The site on this CRM domain-containing protein posed a mixed chemical problem. Its helices and loops placed a few greasy side chains among many charged ones, and burying a polar group costs energy unless something replaces the water around it. Variants of a nanobody were compared against this surface one at a time, each with the best design so far, the incumbent. No affinity was measured, and every structure and outcome here is a prediction.

Target sequence: MLTGKQKSELRGIAQTRKPLFQMGKDAISENLIKTISDSLEAHELVKVSLLKTCAITANEAAVTISAATHSEVVQVIGRTFTLYRRSKKNKLGL

Starting nanobody: EVQLVESGGGLVQPGGSLRLSCAASGFTFSGYLMSWVRQAPGKGLEWIGRILLAGNTKYNPSLKSLVTISRDNSKNTLYLQMNSLRAEDTATYYCAREPPNGTYSELDLDIWGQGTTVTVSS

Predicted complex (target, then binder):
């Protein structure tokens, strides 16, 4: 579980990070979960944006996907959310 | 123009200490993860460590007892403090910027300085 200081550090990094994924009208699938989980292992910090066609809110998506990928929600801002999961290599060193 | 300029290299005796500086310009320094890398004569690149935006660090395990990385975001400057230097630490030392969408891989670095040379010799 991330400390408040760790979340603050990650939010700073996230400010310059471009979304790696865009979510549209499709439901959250096992394939999407797998793809996000692989990206978390590679990048540790992953930002996702929701297209206007997306049926759920950014907060709903963040809660659902963070639970499924065993990741932490760093922030939800507008139509974006950012997830963090420590990789086996602990690339960020948190 | 994006630039990184290292300074502070030179000749030091074994067991000595040295602090290198890296002056950044042309980009928002405080928004980037930064790394130090070295290259001994005739050898490949060796990643030394990385520093996050607020000062959290990760080091190459083989070097972590030797080095401390710090940053002063108000001065756009990255630092490398080296202690207990040995002849094998003779190398050119580079500062480098990590790309914003990188993988945090040790040598995934998009902007490099020209380097500053450290020679450890009695």
């Amino acid at each position: 579980m991330l400390t408040g200081k760790q979340k603050s550090e990650l939010r700073g990094i996230a400010q310059t990070r471009k979304p790696l994924f865009q979510m549209g009208k499709d439901a959250i699938s096992e394939n999407l979960i797998k793809t996000i989980s692989d990206s978390l292992e590679a990048h540790e910090l992953v930002k996702v944006s929701l297209l206007k066609t997306c049926a759920i809110t950014a907060n709903e998506a963040a809660v659902t996907i963070s639970a499924a990928t065993h990741s932490e929600v760093v922030q939800v801002i507008g139509r974006t959310f950012t997830l963090y999961r420590r990789s086996k290599k602990n690339k960020l060193g948190l | 123009e994006v630039q990184l300029v290292e300074s502070g290299g030179g000749l030091v005796q074994p067991g000595g200490s040295l602090r290198l500086s890296c002056a950044a310009s042309g980009f928002t320094f405080s928004g980037y993860l930064m790394s130090w890398v070295r290259q001994a004569p005739g050898k490949g690149l060796e990643w030394i460590g990385r520093i996050l935006l607020a000062g959290n660090t990760k080091y190459n395990p083989s070097l972590k007892s030797l080095v401390t990385i710090s940053r002063d975001n108000s001065k756009n400057t990255l630092y490398l403090q080296m202690n207990s230097l040995r002849a094998e630490d003779t190398a050119t030392y580079y500062c480098a910027r990590e790309p914003p969408n990188g993988t945090y891989s040790e040598l995934d670095l998009d902007i490099w300085g020209q380097g500053t040379t450290v020679t450890v010799s009695s």

Numbering runs sequentially along each chain and follows no antibody scheme.

## Y104F in CDR3

The first replacement removed the hydroxyl from binder Y104. Its original contacts were unknown, because the starting design could not be placed reliably on the target. Following Y104F, predicted binding was greatly enhanced, and this variant became the incumbent.

F104 nestled against target I13, R17, L45, K91 and L92. Those aliphatic side chains and the hydrocarbon stems of arginine and lysine probably suited a plain ring better than one with a hydroxyl to bury.

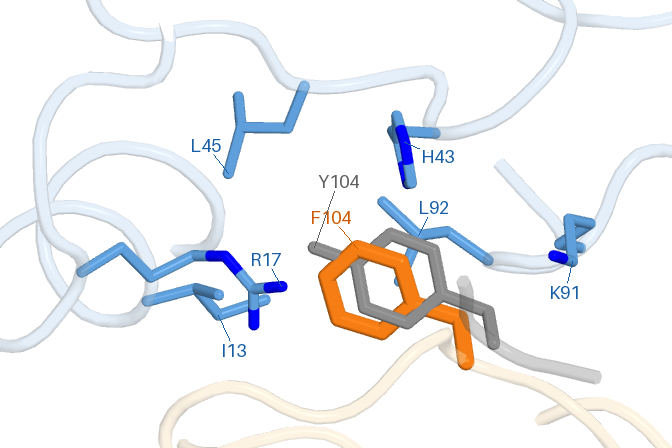
Y104F, with the old side chain in gray, the new one in orange, and target I13, R17, H43, L45, K91 and L92 in blue. Dashes in these pictures mark polar contacts in a single prediction; some don't hold up in repeat predictions, and the text doesn't count them.

## R50L in CDR2

Binder R50, which hydrogen-bonded to the backbone of target K91, became leucine. The R50L form was predicted to perform far worse than the incumbent, and no dependable pose emerged. Leucine's side chain cannot donate a hydrogen bond, so an anchor was probably lost.

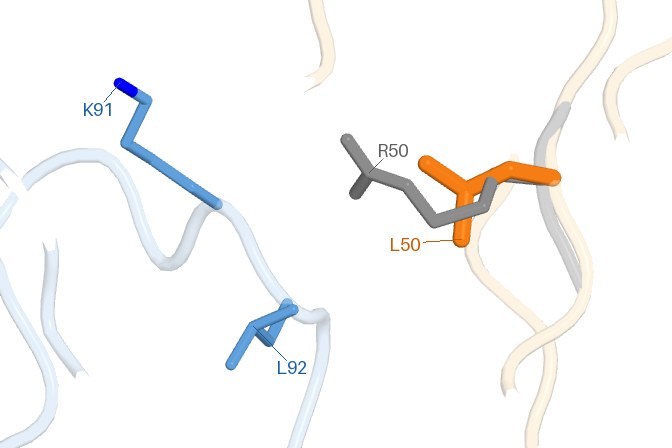
R50L laid onto the earlier design's pose, beside target K91 and L92.

## N56T in CDR2

Threonine replaced binder N56, which hydrogen-bonded to target E9 through both backbone and side chain and lay against E9 and L94. Relative to the incumbent, N56T seemed to favor complex formation in the model, and it was carried forward.

T56 made the same contacts, while binder L52 lost touch with target L94, so the contacts do not explain the gain. The branched threonine may have steadied the loop.

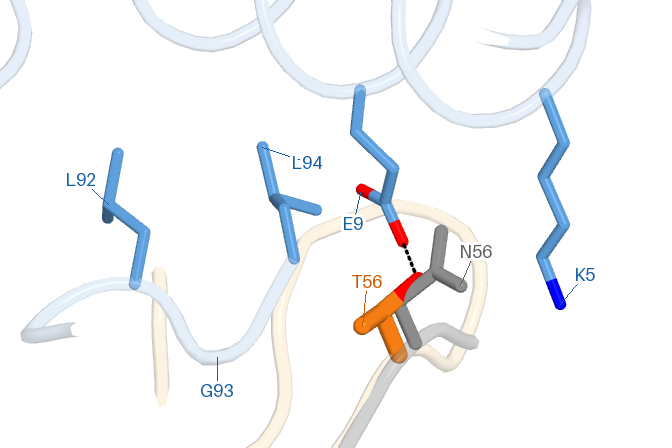
N56T with target K5, E9, L92, G93 and L94.

## G102S in CDR3

Binder G102, whose backbone hydrogen-bonded to target R17, became serine. Following G102S, computed binding was essentially unaltered, and the incumbent stayed. S102 kept the bond, suggesting that a small side chain fitted here but added little.

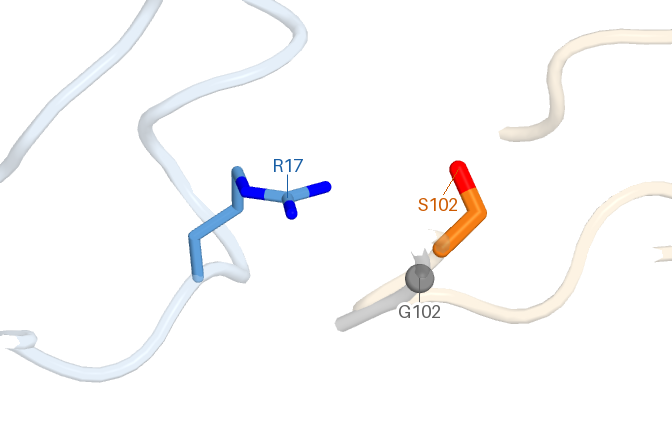
G102S beside target R17.

## L53M in CDR2

Methionine replaced binder L53, which rested on target G12 and I13 and made a backbone hydrogen bond to E9. The L53M form was predicted to perform worse than the incumbent.

M53 retained only the I13 contact, and binder L52 lost its own contact with I13. Branched leucine probably fitted this helical surface better than the more flexible methionine.

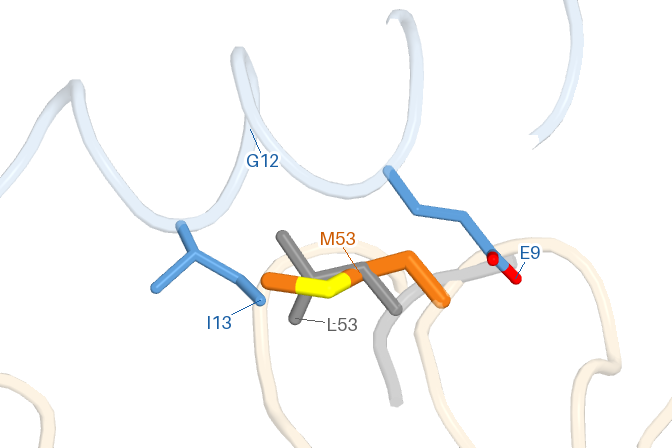
L53M with target E9, G12 and I13.

## L52K with L53V

Two binder leucines changed together, L52 to lysine and L53 to valine. L52 had touched target E9, I13 and L92, and L53 had engaged E9, G12 and I13. Relative to the incumbent, the pair seemed to strongly disfavor the modelled complex.

The variant had no reliable placement. A charge near nonpolar residues, a shorter reach at 53, or both could have been responsible.

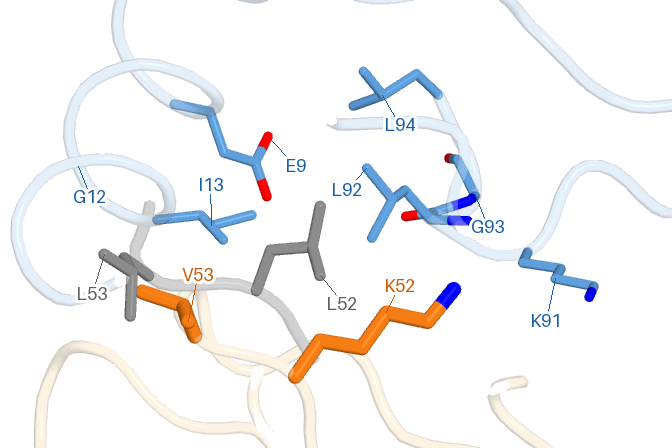
L52K and L53V near target E9, G12, I13 and L92.

## L52A with P100E

Alanine replaced binder L52, the neighbor of target E9, I13 and L92, while glutamate replaced binder P100, which only grazed target T16 and R17. Following these replacements, predicted binding was sharply reduced.

A52 reached only E9, E100 leaned on T16, and binder A54 no longer packed against E9. Lost nonpolar contact at 52 is a plausible cause, though neither replacement was tried alone.

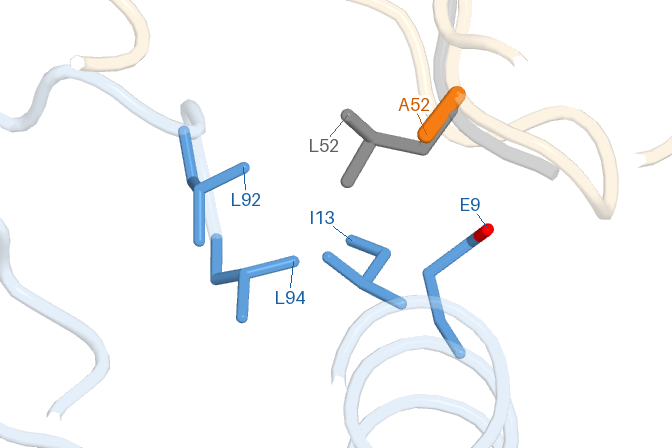
L52A with target E9, I13, L92 and L94.

## R50N in CDR2

Asparagine took the place of binder R50, the hydrogen-bond partner of the target K91 backbone. In the calculations, the R50N form performed far worse than the incumbent and lacked a trustworthy pose. Asparagine can donate hydrogen bonds, so polarity alone appeared insufficient without arginine's length or charge.

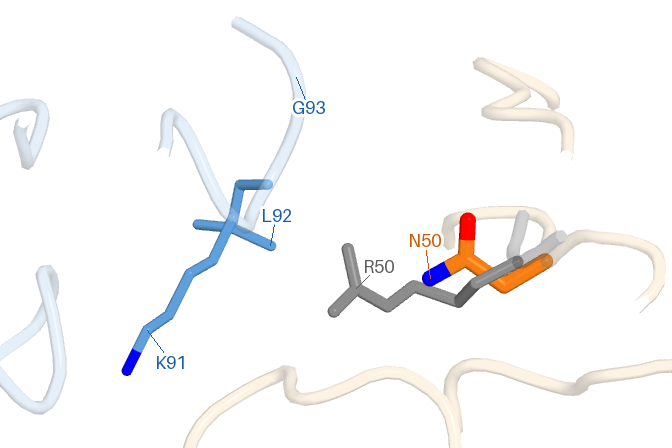
R50N with target K91, L92 and G93.

## N101E with F104G

Binder N101, hydrogen-bonded to the target K18 backbone, became glutamate. Binder F104, now surrounded by target I13, R17, H43, L45, K91 and L92, became glycine. Relative to the incumbent, the combination was predicted to disfavor complex formation heavily.

No convincing pose remained. Removing the ring presumably emptied its niche, but the glutamate's share of the loss cannot be separated.

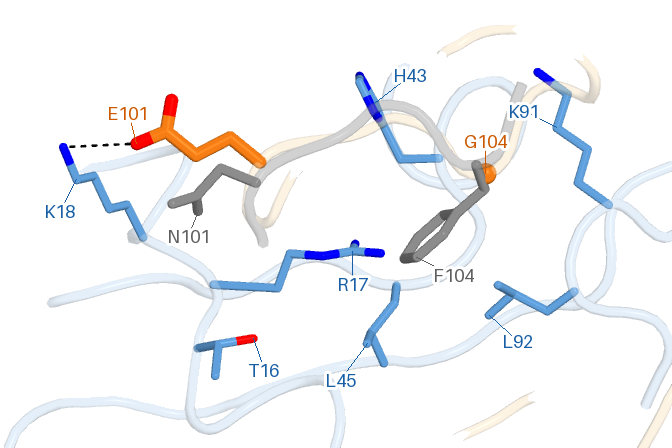
N101E and F104G among target R17, K18, H43, L45, K91 and L92.

## R50W in CDR2

This variant put tryptophan at binder position 50, where arginine had bonded to the backbone of target K91. Following R50W, modelled binding was greatly reduced.

W50 lay against target K91 and L92 without that bond. Binder E98 gained a salt bridge to target R17, and binder K58 traded a hydrogen bond to the target K89 backbone for one to that of K91. Binder L33 and L52 both lost target I13. The new contacts apparently could not make up for arginine's bond and the lost packing.

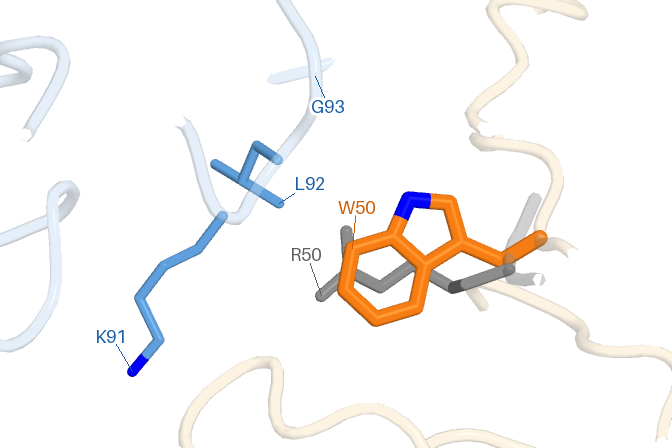
R50W with target K91, L92 and G93.

## T103S in CDR3

Binder T103, whose backbone hydrogen-bonded to target K91, was trimmed to serine. The T103S form was predicted to perform on a par with the incumbent and was not adopted. The bond persisted, so threonine's methyl group probably mattered little.

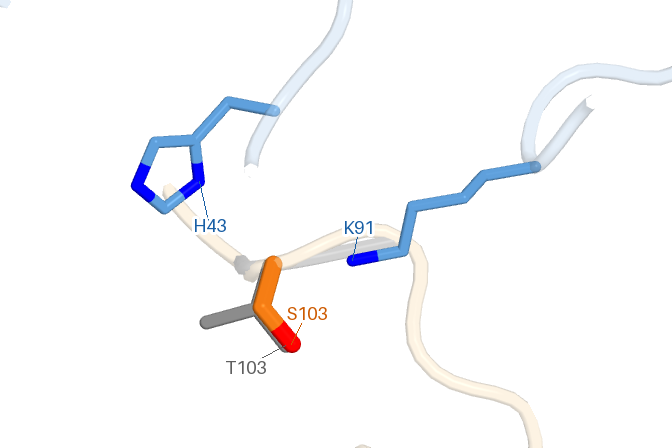
T103S beside target H43 and K91.

## P100H with N101Q

Histidine replaced binder P100, which brushed target T16 and R17, and glutamine replaced binder N101, which bonded to the target K18 backbone. Relative to the incumbent, the pair seemed to favor the computed complex, and both were carried forward.

H100 packed against T16 and made a backbone hydrogen bond to R17. Q101 bonded to the backbones of T16 and K18 and lay along R17 and K18. Binder L52 also regained target L94. Glutamine's extra reach and release from proline's constraints may both have helped.

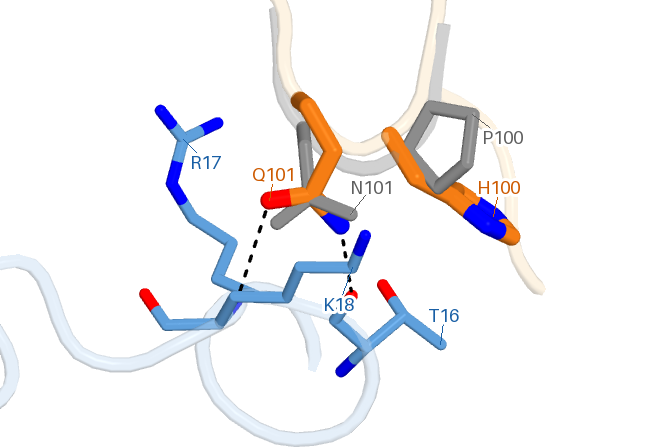
P100H and N101Q with target T16, R17 and K18.

## R50G with L53I

Binder R50, bonded to the target K91 backbone, became glycine, while binder L53, in contact with target E9, G12 and I13, became isoleucine. Following these replacements, predicted binding fell steeply, leaving no credible pose. This matched the other losses of R50, although isoleucine's different branching may have contributed.

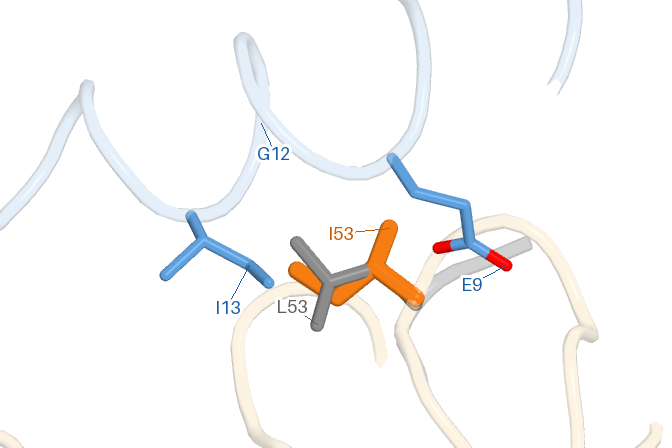
L53I laid onto the earlier design's pose, with target E9, G12 and I13.

## L52F with A54S

Phenylalanine replaced binder L52, which now touched target E9 and L94. Serine replaced binder A54, which met E9 through packing and a backbone hydrogen bond. This form was predicted to perform far worse than the incumbent.

Its position on the target was uncertain. The ring may have crowded the loop, or the hydroxyl may have disturbed the bonding around E9.

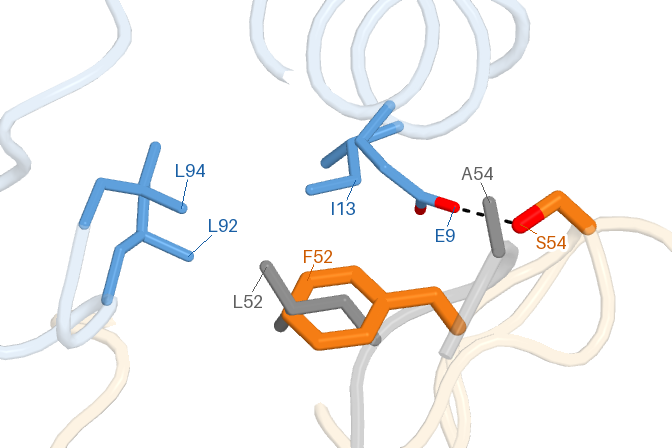
L52F and A54S with target E9, I13, L92 and L94.

## F104M in CDR3

Methionine replaced binder F104, which at this stage contacted target I13, R17, H43, K91 and L92. Relative to the incumbent, F104M seemed to disfavor complex formation in the model.

M104 kept H43, K91 and L92 but lost I13 and R17, and binder S105 lost its hydrogen bond to K91. A slender chain probably could not fill the space as the ring had.

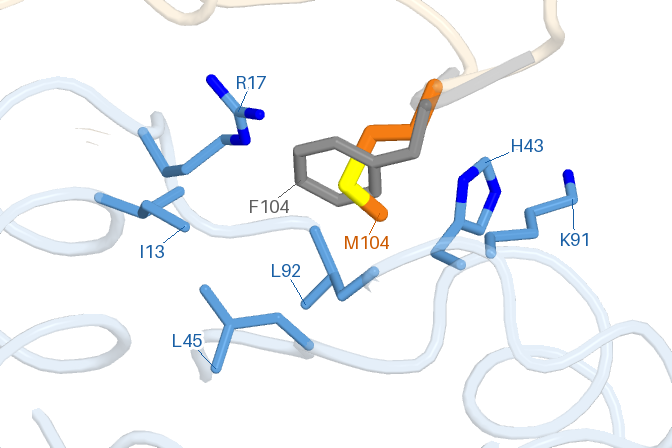
F104M among target I13, R17, H43, L45, K91 and L92.

## H100Q in CDR3

Binder H100, which rested on target T16 and bonded through its backbone to R17, became glutamine. Following H100Q, expected binding was about the same, and histidine stayed. Q100 made both contacts, suggesting that neither required the imidazole ring.

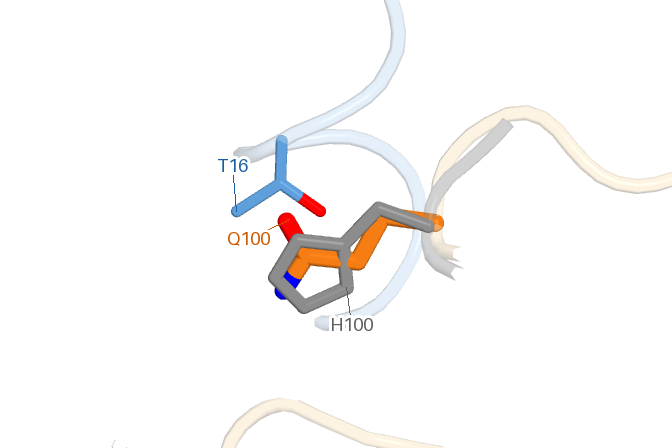
H100Q beside target T16.

## What this target wants

The best design carried Y104F, N56T, P100H and N101Q. It had a confidently modelled interface and was predicted to bind far better than the start.

Final nanobody: EVQLVESGGGLVQPGGSLRLSCAASGFTFSGYLMSWVRQAPGKGLEWIGRILLAGTTKYNPSLKSLVTISRDNSKNTLYLQMNSLRAEDTATYYCAREPHQGTFSELDLDIWGQGTTVTVSS

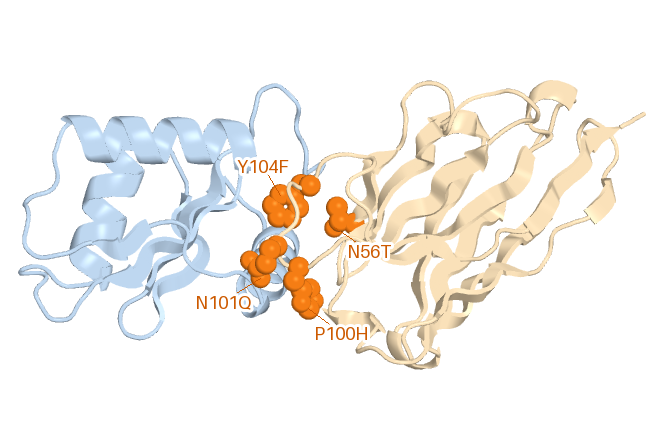
The whole final complex, with the target in pale blue, the binder in pale orange, and side chains that differ from the start as orange spheres.

The predictions favor phenylalanine at binder position 104, against the nonpolar surfaces around target I13 and L92, over tyrosine or methionine. They also favor arginine at 50, reaching the target K91 backbone. Leucine, asparagine and tryptophan were all poor substitutes there.

In CDR2, they favor leucines at 52 and 53, alanine at 54 and threonine at 56, with the backbone of residues 53 to 56 hydrogen-bonding to target E9. The evidence for 52 and 54 came only from paired replacements. In CDR3, they favor histidine or glutamine at 100 together with glutamine at 101, engaging target T16 to K18. Binder positions 102 and 103 bonded through their backbones, and each tolerated serine.

The changes to avoid, by these predictions, are giving up R50, adding a hydroxyl to F104 or removing its ring, and altering the size, shape or charge of the two CDR2 leucines.